# Shaping a minibinder against an antitoxin

Target antitoxin: MQIIPIRDLKNTVEVERRCAEENGPVFITKNGYGRLVVMDIDYYEKTMRKMDEAKSILDGLEDAKSGNTVDGDTAISNIRSKYGV

Starting minibinder, 64 residues: SLKRNAGGNVLAFLLPPPDEEEDEEDEELIRSLMRHAQPHMDEMSPEERRRGTAMAMMLWRMNQ

Structure prediction before any mutation:
Amino acid sequence: MQIIPIRDLKNTVEVERRCAEENGPVFITKNGYGRLVVMDIDYYEKTMRKMDEAKSILDGLEDAKSGNTVDGDTAISNIRSKYGV
Amino acid sequence: SLKRNAGGNVLAFLLPPPDEEEDEEDEELIRSLMRHAQPHMDEMSPEERRRGTAMAMMLWRMNQ
Repeated sequence: MQIIPIRDLKNTVEVERRCAEENGPVFITKNGYGRLVVMDIDYYEKTMRKMDEAKSILDGLEDAKSGNTVDGDTAISNIRSKYGV
Repeated sequence: SLKRNAGGNVLAFLLPPPDEEEDEEDEELIRSLMRHAQPHMDEMSPEERRRGTAMAMMLWRMNQ
């Protein structure tokens, strides 16, 4: 993954080239915090598919954990609400 | 899924702003980059944008 401080950003085309060459996200930062995340469309789509696949596996595992899981389900729901996942 | 076209091939996602003001120069650089990505960002539905922002935040947190 590449990090570019905003003061080093001279043109937008260079960011696009870096995304394509590294096949990963480019972070634009200021004072050590992230302001913008730029990624190639293909990287975005592949990453979204991986996230959807992982969700399907997790949903299947939860189904297999049938029975006494009420407290576990509550904990998972709280984590999802807090982080938006 | 998103279509590729002859324009720029990137998506750009703003991370939540800090509790500090930005320089006007920095704001213009950010706007310029967002403008470069705008054709593909405009193709996204509001739901797709929310999911993309959530993924961008996750990637940033994982890189911390």

The site centred on the target's strand from Tyr33 to Asp40, with which the binder's single strand paired. The binder's first helix lay on one side, near target Ile6, Leu9 and Leu36, and its second on the other, across Phe27, Val37, Met39 and Tyr44. All structures and outcomes here were computed, with effects judged by comparing predicted interfaces, and none was measured.

Each variant was compared with the template, the best design up to that point. Substitutions always refer to the binder.

## 1. Gly8Val and His40Asn

Gly8, in a loop, grazed target Glu16, while His40 in the first helix rested against target Ile41. Predicted affinity rose, and this variant became the template. Val8 still only grazed Glu16 and Asn40 kept the contact with Ile41, so the contacts neither explain the gain nor show which substitution supplied it.

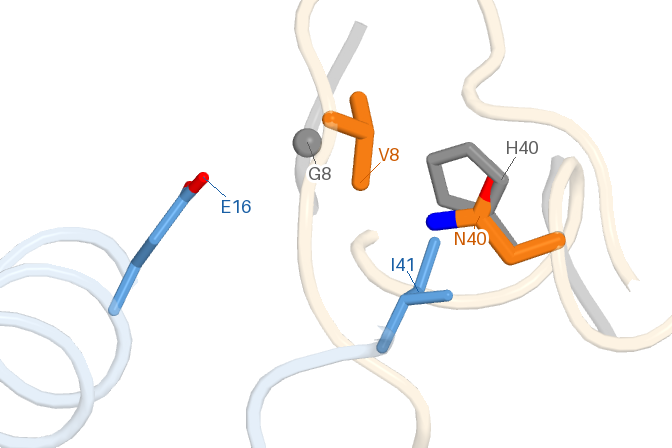
Gly8Val and His40Asn near Glu16 and Ile41, with old side chains gray, new ones orange and target residues blue. Only one of the repeated predictions is pictured each time, with dashes for its possible hydrogen bonds; the text follows the consensus of the predictions, so the two can differ.

## 2. Leu11Phe and Leu59Glu

Leu11, on the strand, hydrogen-bonded to the backbone of target Met39 and lay against Ile41 and Tyr44. Leu59, in the second helix, covered target Pro25 and Phe27. The pair was predicted to impair binding severely and was dropped. No reliable complex emerged. Glutamate would put a charge on a nonpolar patch and phenylalanine could crowd the strand, so either might have been responsible.

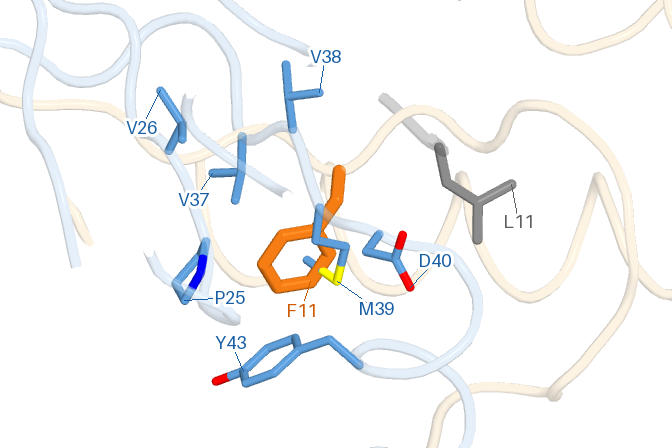
Leu11Phe, with target Val37, Val38, Met39 and Tyr43 among the residues drawn.

## 3. Ala12Asn

Ala12 sat mid-strand, its methyl group against target Leu36. Predicted affinity fell steeply, so alanine stayed. The binder could not be placed with confidence. A larger, polar side chain probably fitted poorly beside the leucine, where its amide would have few hydrogen-bonding partners.

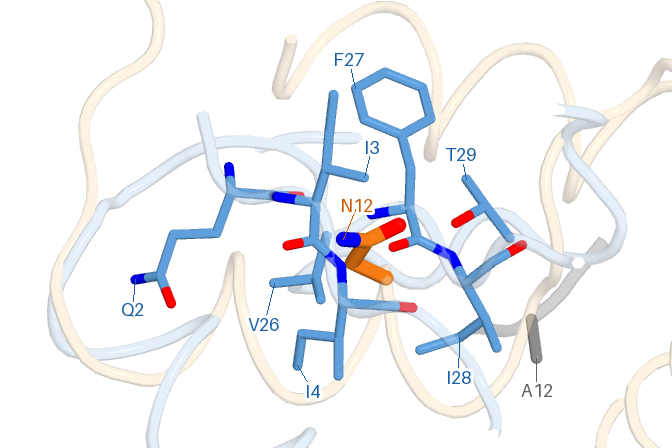
Ala12Asn, shown with target Ile3, Ile4, Phe27 and Ile28.

## 4. Asn40Tyr

Asn40, acquired in the first variant, touched target Ile41. The modelled interface deteriorated with tyrosine, and the template was retained. Tyr40 still met Ile41, and binder Val8 and His36 gained packing against target Glu16. However, binder Asn9 lost its backbone hydrogen bond to Glu16, and binder Leu33 lost touch with target Leu9. The bulky ring may have nudged its neighbours out of position.

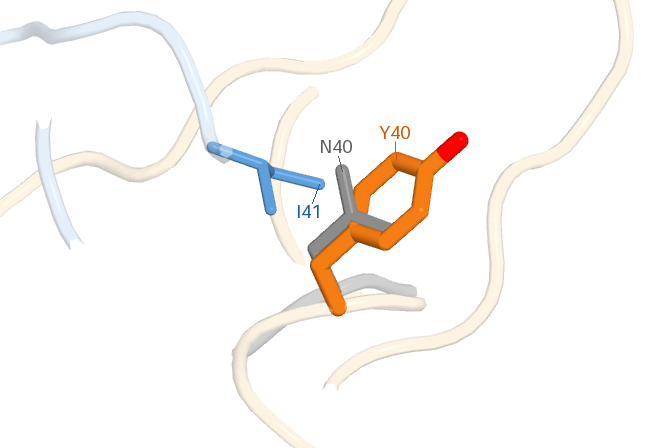
Asn40Tyr beside target Ile41.

## 5. Asp26Gln

Asp26, early in the first helix, contacted target Ile6 and Lys30 and formed a salt bridge with the lysine. The substitution was expected to reduce affinity greatly and was not kept. Gln26 touched the same residues but, being neutral, could not make the bridge. Further along the helix, His36 gained contact with target Thr12, while Leu33 and Met34 came away from target Leu36. The charge pair therefore seemed to help seat the whole helix.

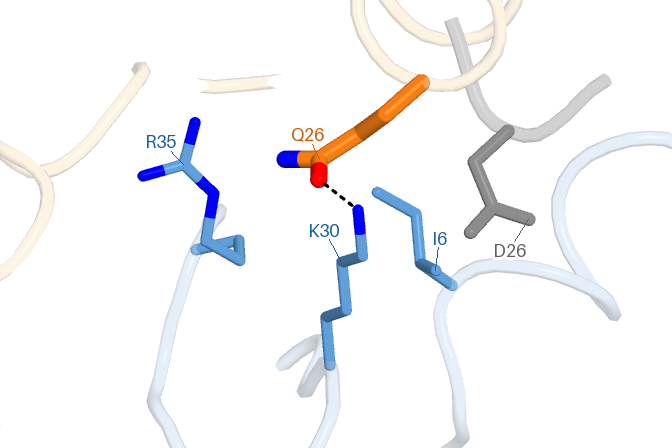
Asp26Gln with target Ile6, Lys30 and Arg35.

## 6. Pro17Asp and Leu33Arg

Pro17, in the loop after the strand, only brushed target Arg35. Leu33 reached from the first helix into a pocket lined by target Leu9, Thr12, Val15 and Leu36. Together the substitutions were predicted to be very harmful, and both were discarded. The model gave no dependable pose. Burying arginine in that largely nonpolar pocket was the likelier cause, though losing the proline's rigidity could have contributed.

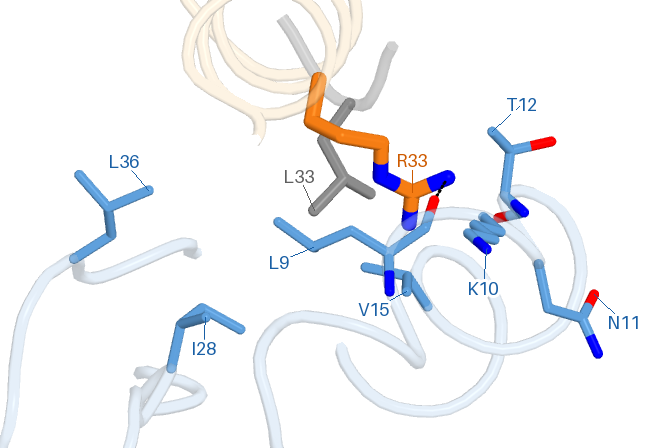
Leu33Arg among target Leu9, Thr12, Val15 and Leu36.

## 7. Leu15Asp and Met58Leu

Leu15, just past the strand, lay over target Gly34, Arg35 and Val37 and shared a backbone hydrogen bond with Arg35. Met58, in the second helix, touched target Met51. Predicted affinity dropped sharply, leaving the template unchanged. The binding mode became uncertain. Aspartate would remove nonpolar cover from the end of the strand pairing, which looked more disruptive than Met58Leu, although the two were not separated.

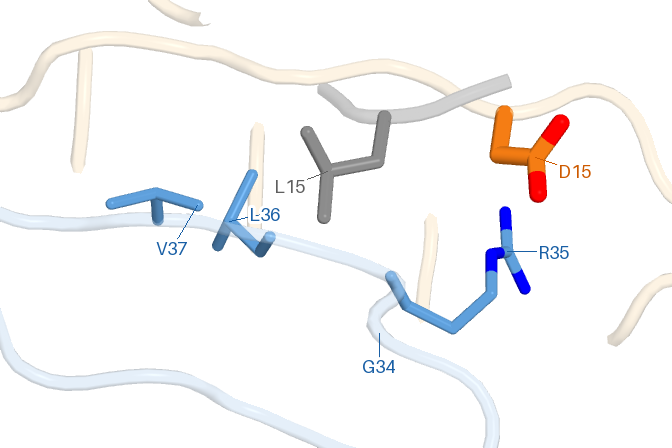
Leu15Asp alongside target Gly34, Arg35, Leu36 and Val37.

## 8. Leu33Gly

Here the leucine that contacted target Leu9, Thr12, Val15 and Leu36 was replaced on its own. The modelled interface deteriorated badly, and the variant was set aside. No credible pose remained. Glycine would leave the pocket empty and also destabilise the helix, suggesting that this position needed a substantial hydrophobic side chain.

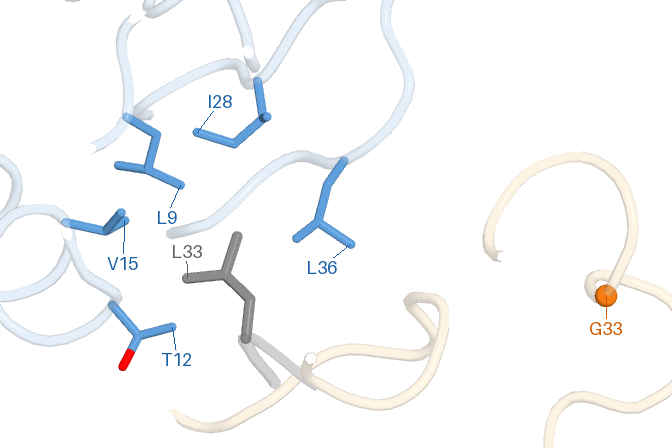
Leu33Gly facing target Leu9, Thr12, Val15 and Leu36.

## 9. Leu29Arg and Trp60Phe

Leu29, in the first helix, leaned on target Ile6 and Leu9. Trp60, in the second, spread across target Phe27, Thr29, Tyr33 and Gly34. The combination was expected to reduce affinity drastically, and neither substitution was kept. The complex could not be modelled reliably. Arginine would bring charge to a hydrophobic contact, and phenylalanine would cover less surface than tryptophan, so both helices may have lost grip.

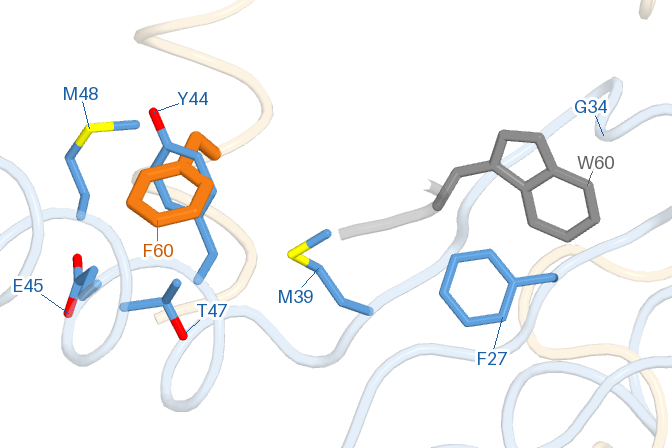
Trp60Phe, with target Phe27, Gly34, Met39 and Tyr44 among those shown.

## 10. Leu33Met

This variant also replaced the leucine seated among target Leu9, Thr12, Val15 and Leu36. It was predicted to improve binding and became the new template. Met33 preserved those contacts and reached target Val38 as well, while binder Leu15 gained a further backbone hydrogen bond to target Arg35. Unlike arginine or glycine, methionine offers nonpolar bulk, and its longer, flexible chain probably filled the pocket more completely than leucine.

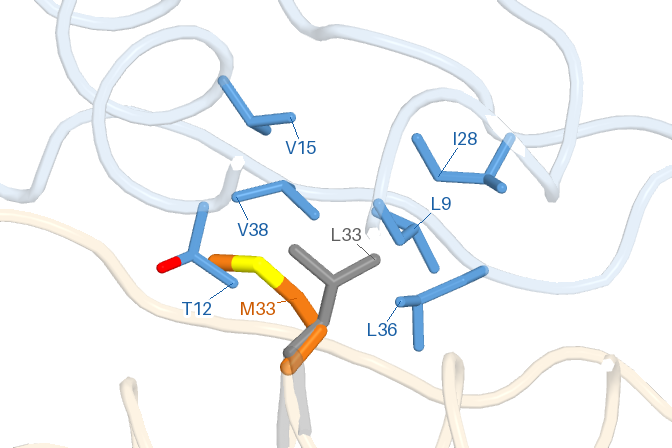
Leu33Met with target Leu9, Thr12, Val15, Leu36 and Val38.

## 11. Arg50Glu and Met57Glu

Arg50 and Met57 both lay in the second helix, and neither made lasting contact with the target. The pair was predicted to be harmless but no help, so the template stood. The glutamates found no steady partners either, presumably because both positions faced away from the interface.

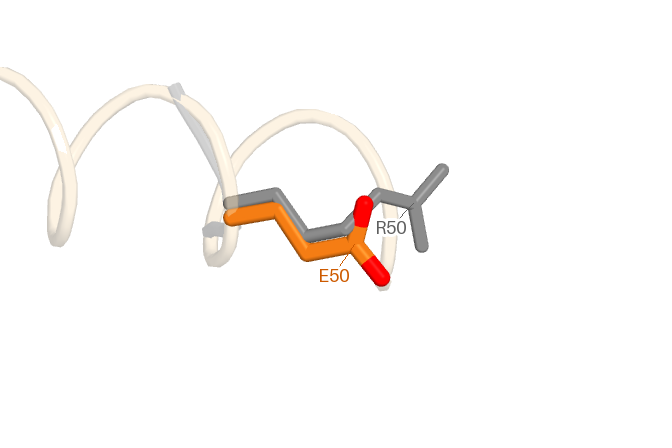
Arg50Glu, with no target residue near enough to draw.

## 12. Lys3Arg and Ala56Arg

Lys3, near the amino terminus, made a glancing contact with target Ile41. Ala56, in the second helix, sat against target Val37. Predicted affinity fell heavily, and the variant was rejected. Its placement on the target was unresolved. Lys3Arg conserved the charge at a peripheral position, so I suspect Ala56Arg, which put a long, charged chain where a methyl group had fitted.

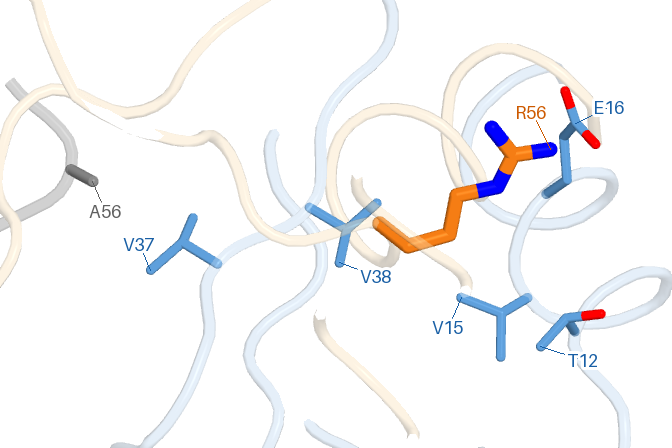
Ala56Arg, shown with target Val15, Glu16, Val37 and Val38.

## 13. Glu22Gln and Leu59Val

Glu22, in the loop before the first helix, hydrogen-bonded to target Tyr33 and both touched and formed a salt bridge with Arg35. Leu59 lay on target Pro25 and Phe27. These substitutions were predicted to impair binding greatly and were not carried forward. No trustworthy pose resulted. Glutamine would forfeit the charge pair, while valine is shorter and less suited to a helix than leucine; their shares of the loss remained unknown.

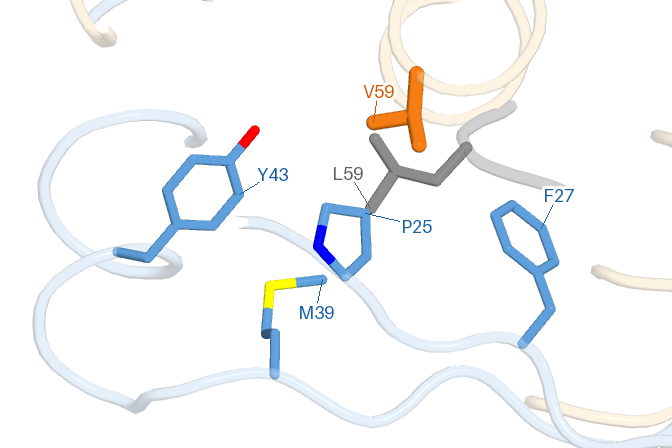
Leu59Val with target Pro25, Phe27, Met39 and Tyr43.

## 14. Val10His and Pro17Asp

Val10, at the start of the strand, nestled among target Glu16, Cys19, Val38 and Met39, whereas Pro17 hardly reached target Arg35. The modelled interface deteriorated severely, and the template was kept. There was no convincing complex to inspect. Histidine may have been too large and polar for the valine's niche. However, Pro17Asp had now appeared in two strongly unfavourable variants and could not be cleared.

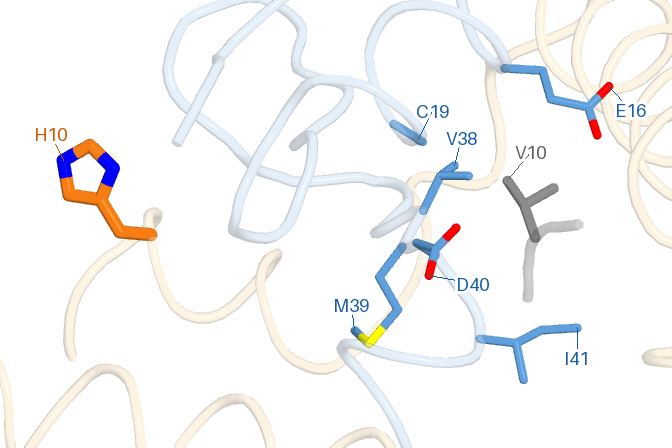
Val10His among target Glu16, Cys19, Val38 and Met39.

## 15. Ala12Met and Glu20Asp

In this template, Ala12 only skimmed target Leu36, Val37 and Val38, and Glu20, in the long loop, lightly touched target Asn31 and Tyr33. The pair was expected to reduce affinity and was dropped.

Met12 packed against Leu36, and Asp20 had no steady contact. Binder Leu15 gained contact with Leu36 but lost its extra hydrogen bond to target Arg35. Binder Leu14 left Leu36, and Glu22 lost its packing on Arg35. As with asparagine, extra bulk at position 12 may have disturbed the strand, though the shorter Asp20 could also have shifted the loop.

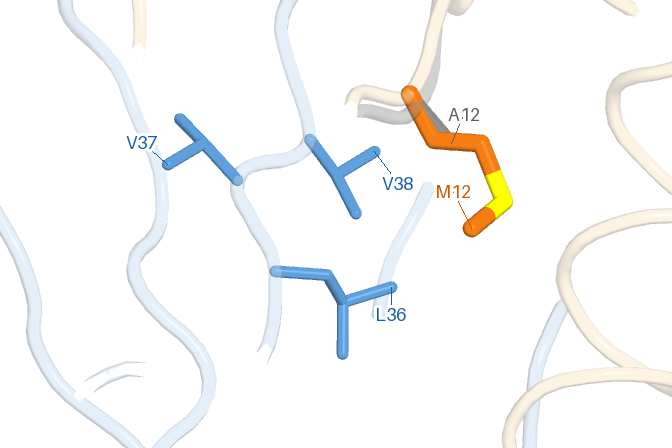
Ala12Met beside target Leu36, Val37 and Val38.

## 16. Gly7Pro and Leu15Arg

Gly7, in the opening loop, barely reached target Glu16. Leu15 covered target Gly34, Arg35 and Val37, with backbone hydrogen bonding to Arg35. Predicted affinity plunged, so neither substitution was adopted. The binder had no well-defined pose. Both charged replacements for Leu15 had now accompanied large predicted losses, consistent with a need for nonpolar packing, but neither was tested alone, and proline might have strained the loop.

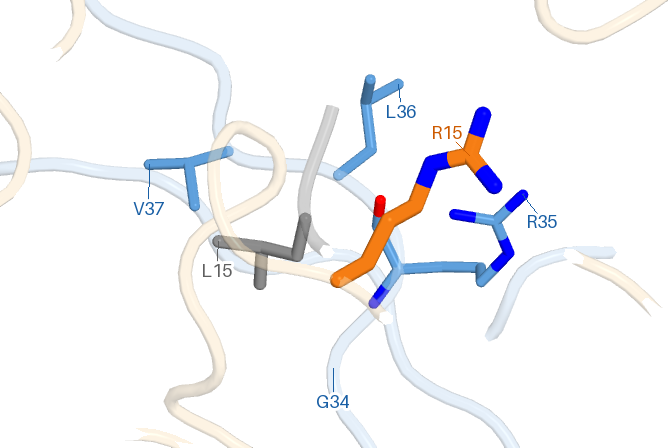
Leu15Arg next to target Gly34, Arg35, Leu36 and Val37.

## 17. Phe13Leu and Leu29Pro

Phe13 paired its backbone with target Val37 and laid its ring against Met39 and Tyr44. Leu29 contacted target Ile6, Arg7, Leu9 and Lys10. The variant was predicted to be highly harmful and was abandoned. Again the pose could not be trusted. Proline probably distorted the first helix, and leucine at position 13 would give up aromatic packing; either could have been enough.

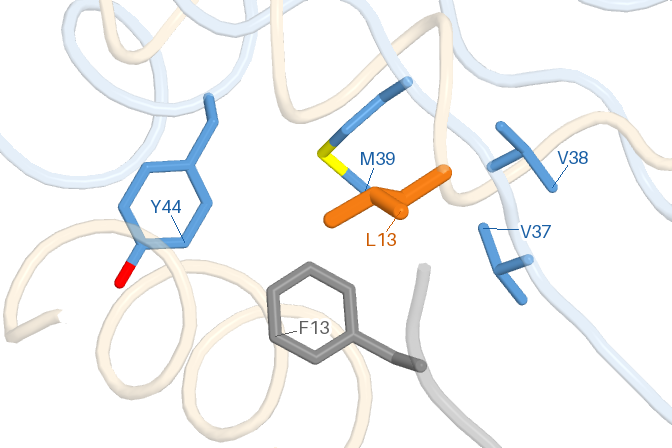
Phe13Leu with target Val37, Val38, Met39 and Tyr44.

## 18. Arg50Glu

Arg50, which had no stable target contact, was now replaced alone. Predicted affinity was essentially unchanged, and the template kept its arginine. Glu50 made no steady contact either, supporting the view that charge here mattered little to the interface.

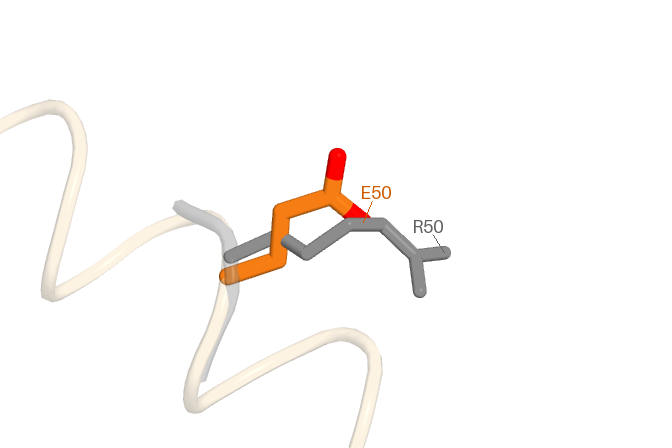
Arg50Glu, with no target residue within drawing range.

## The final design

The best design overall was variant 10, carrying Gly8Val, His40Asn and Leu33Met. Its interface was modelled with confidence, and its predicted affinity was far above that of the starting design.

Final sequence: SLKRNAGVNVLAFLLPPPDEEEDEEDEELIRSMMRHAQPNMDEMSPEERRRGTAMAMMLWRMNQ

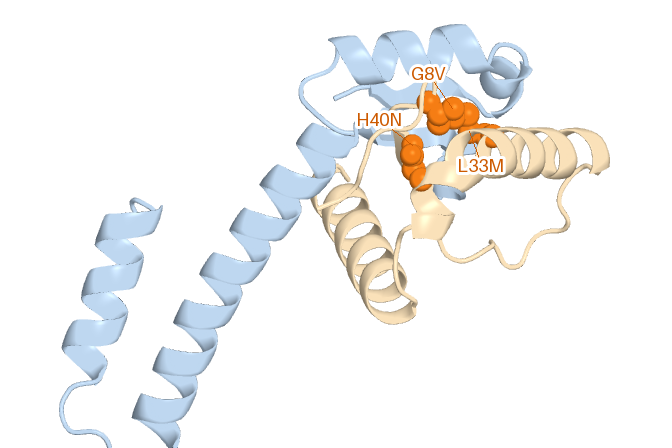
The final complex, with the target pale blue, the binder pale orange and the side chains that differ from the start as orange spheres.

## What the target wants

The predictions favoured a binder strand paired with target Val37 and Met39 and lined with nonpolar side chains: Val10, Leu11 and Phe13, followed by Leu15, with a small alanine at position 12.

On the first helix, they favoured a long, flexible hydrophobe at position 33, best methionine among those tried, to fill the pocket around target Leu9, Val15 and Leu36. They also favoured Asp26 opposite target Lys30, and a compact residue over tyrosine at position 40. Binder Leu29 against target Ile6, and Glu22 paired with target Arg35, appeared useful too, though they were changed only in double variants.

The same caution applied to the second helix, where a small Ala56 fitted against target Val37, and the large hydrophobes Leu59 and Trp60 covered target Phe27. Binder Met55 lay across target Met39, Tyr44 and Met48 but was never varied. Positions 50 and 57 tolerated glutamate.

Overall, the predictions argued against putting charge into nonpolar contacts, enlarging the alanines, neutralising the salt-bridging acids, or placing glycine or proline within the first helix.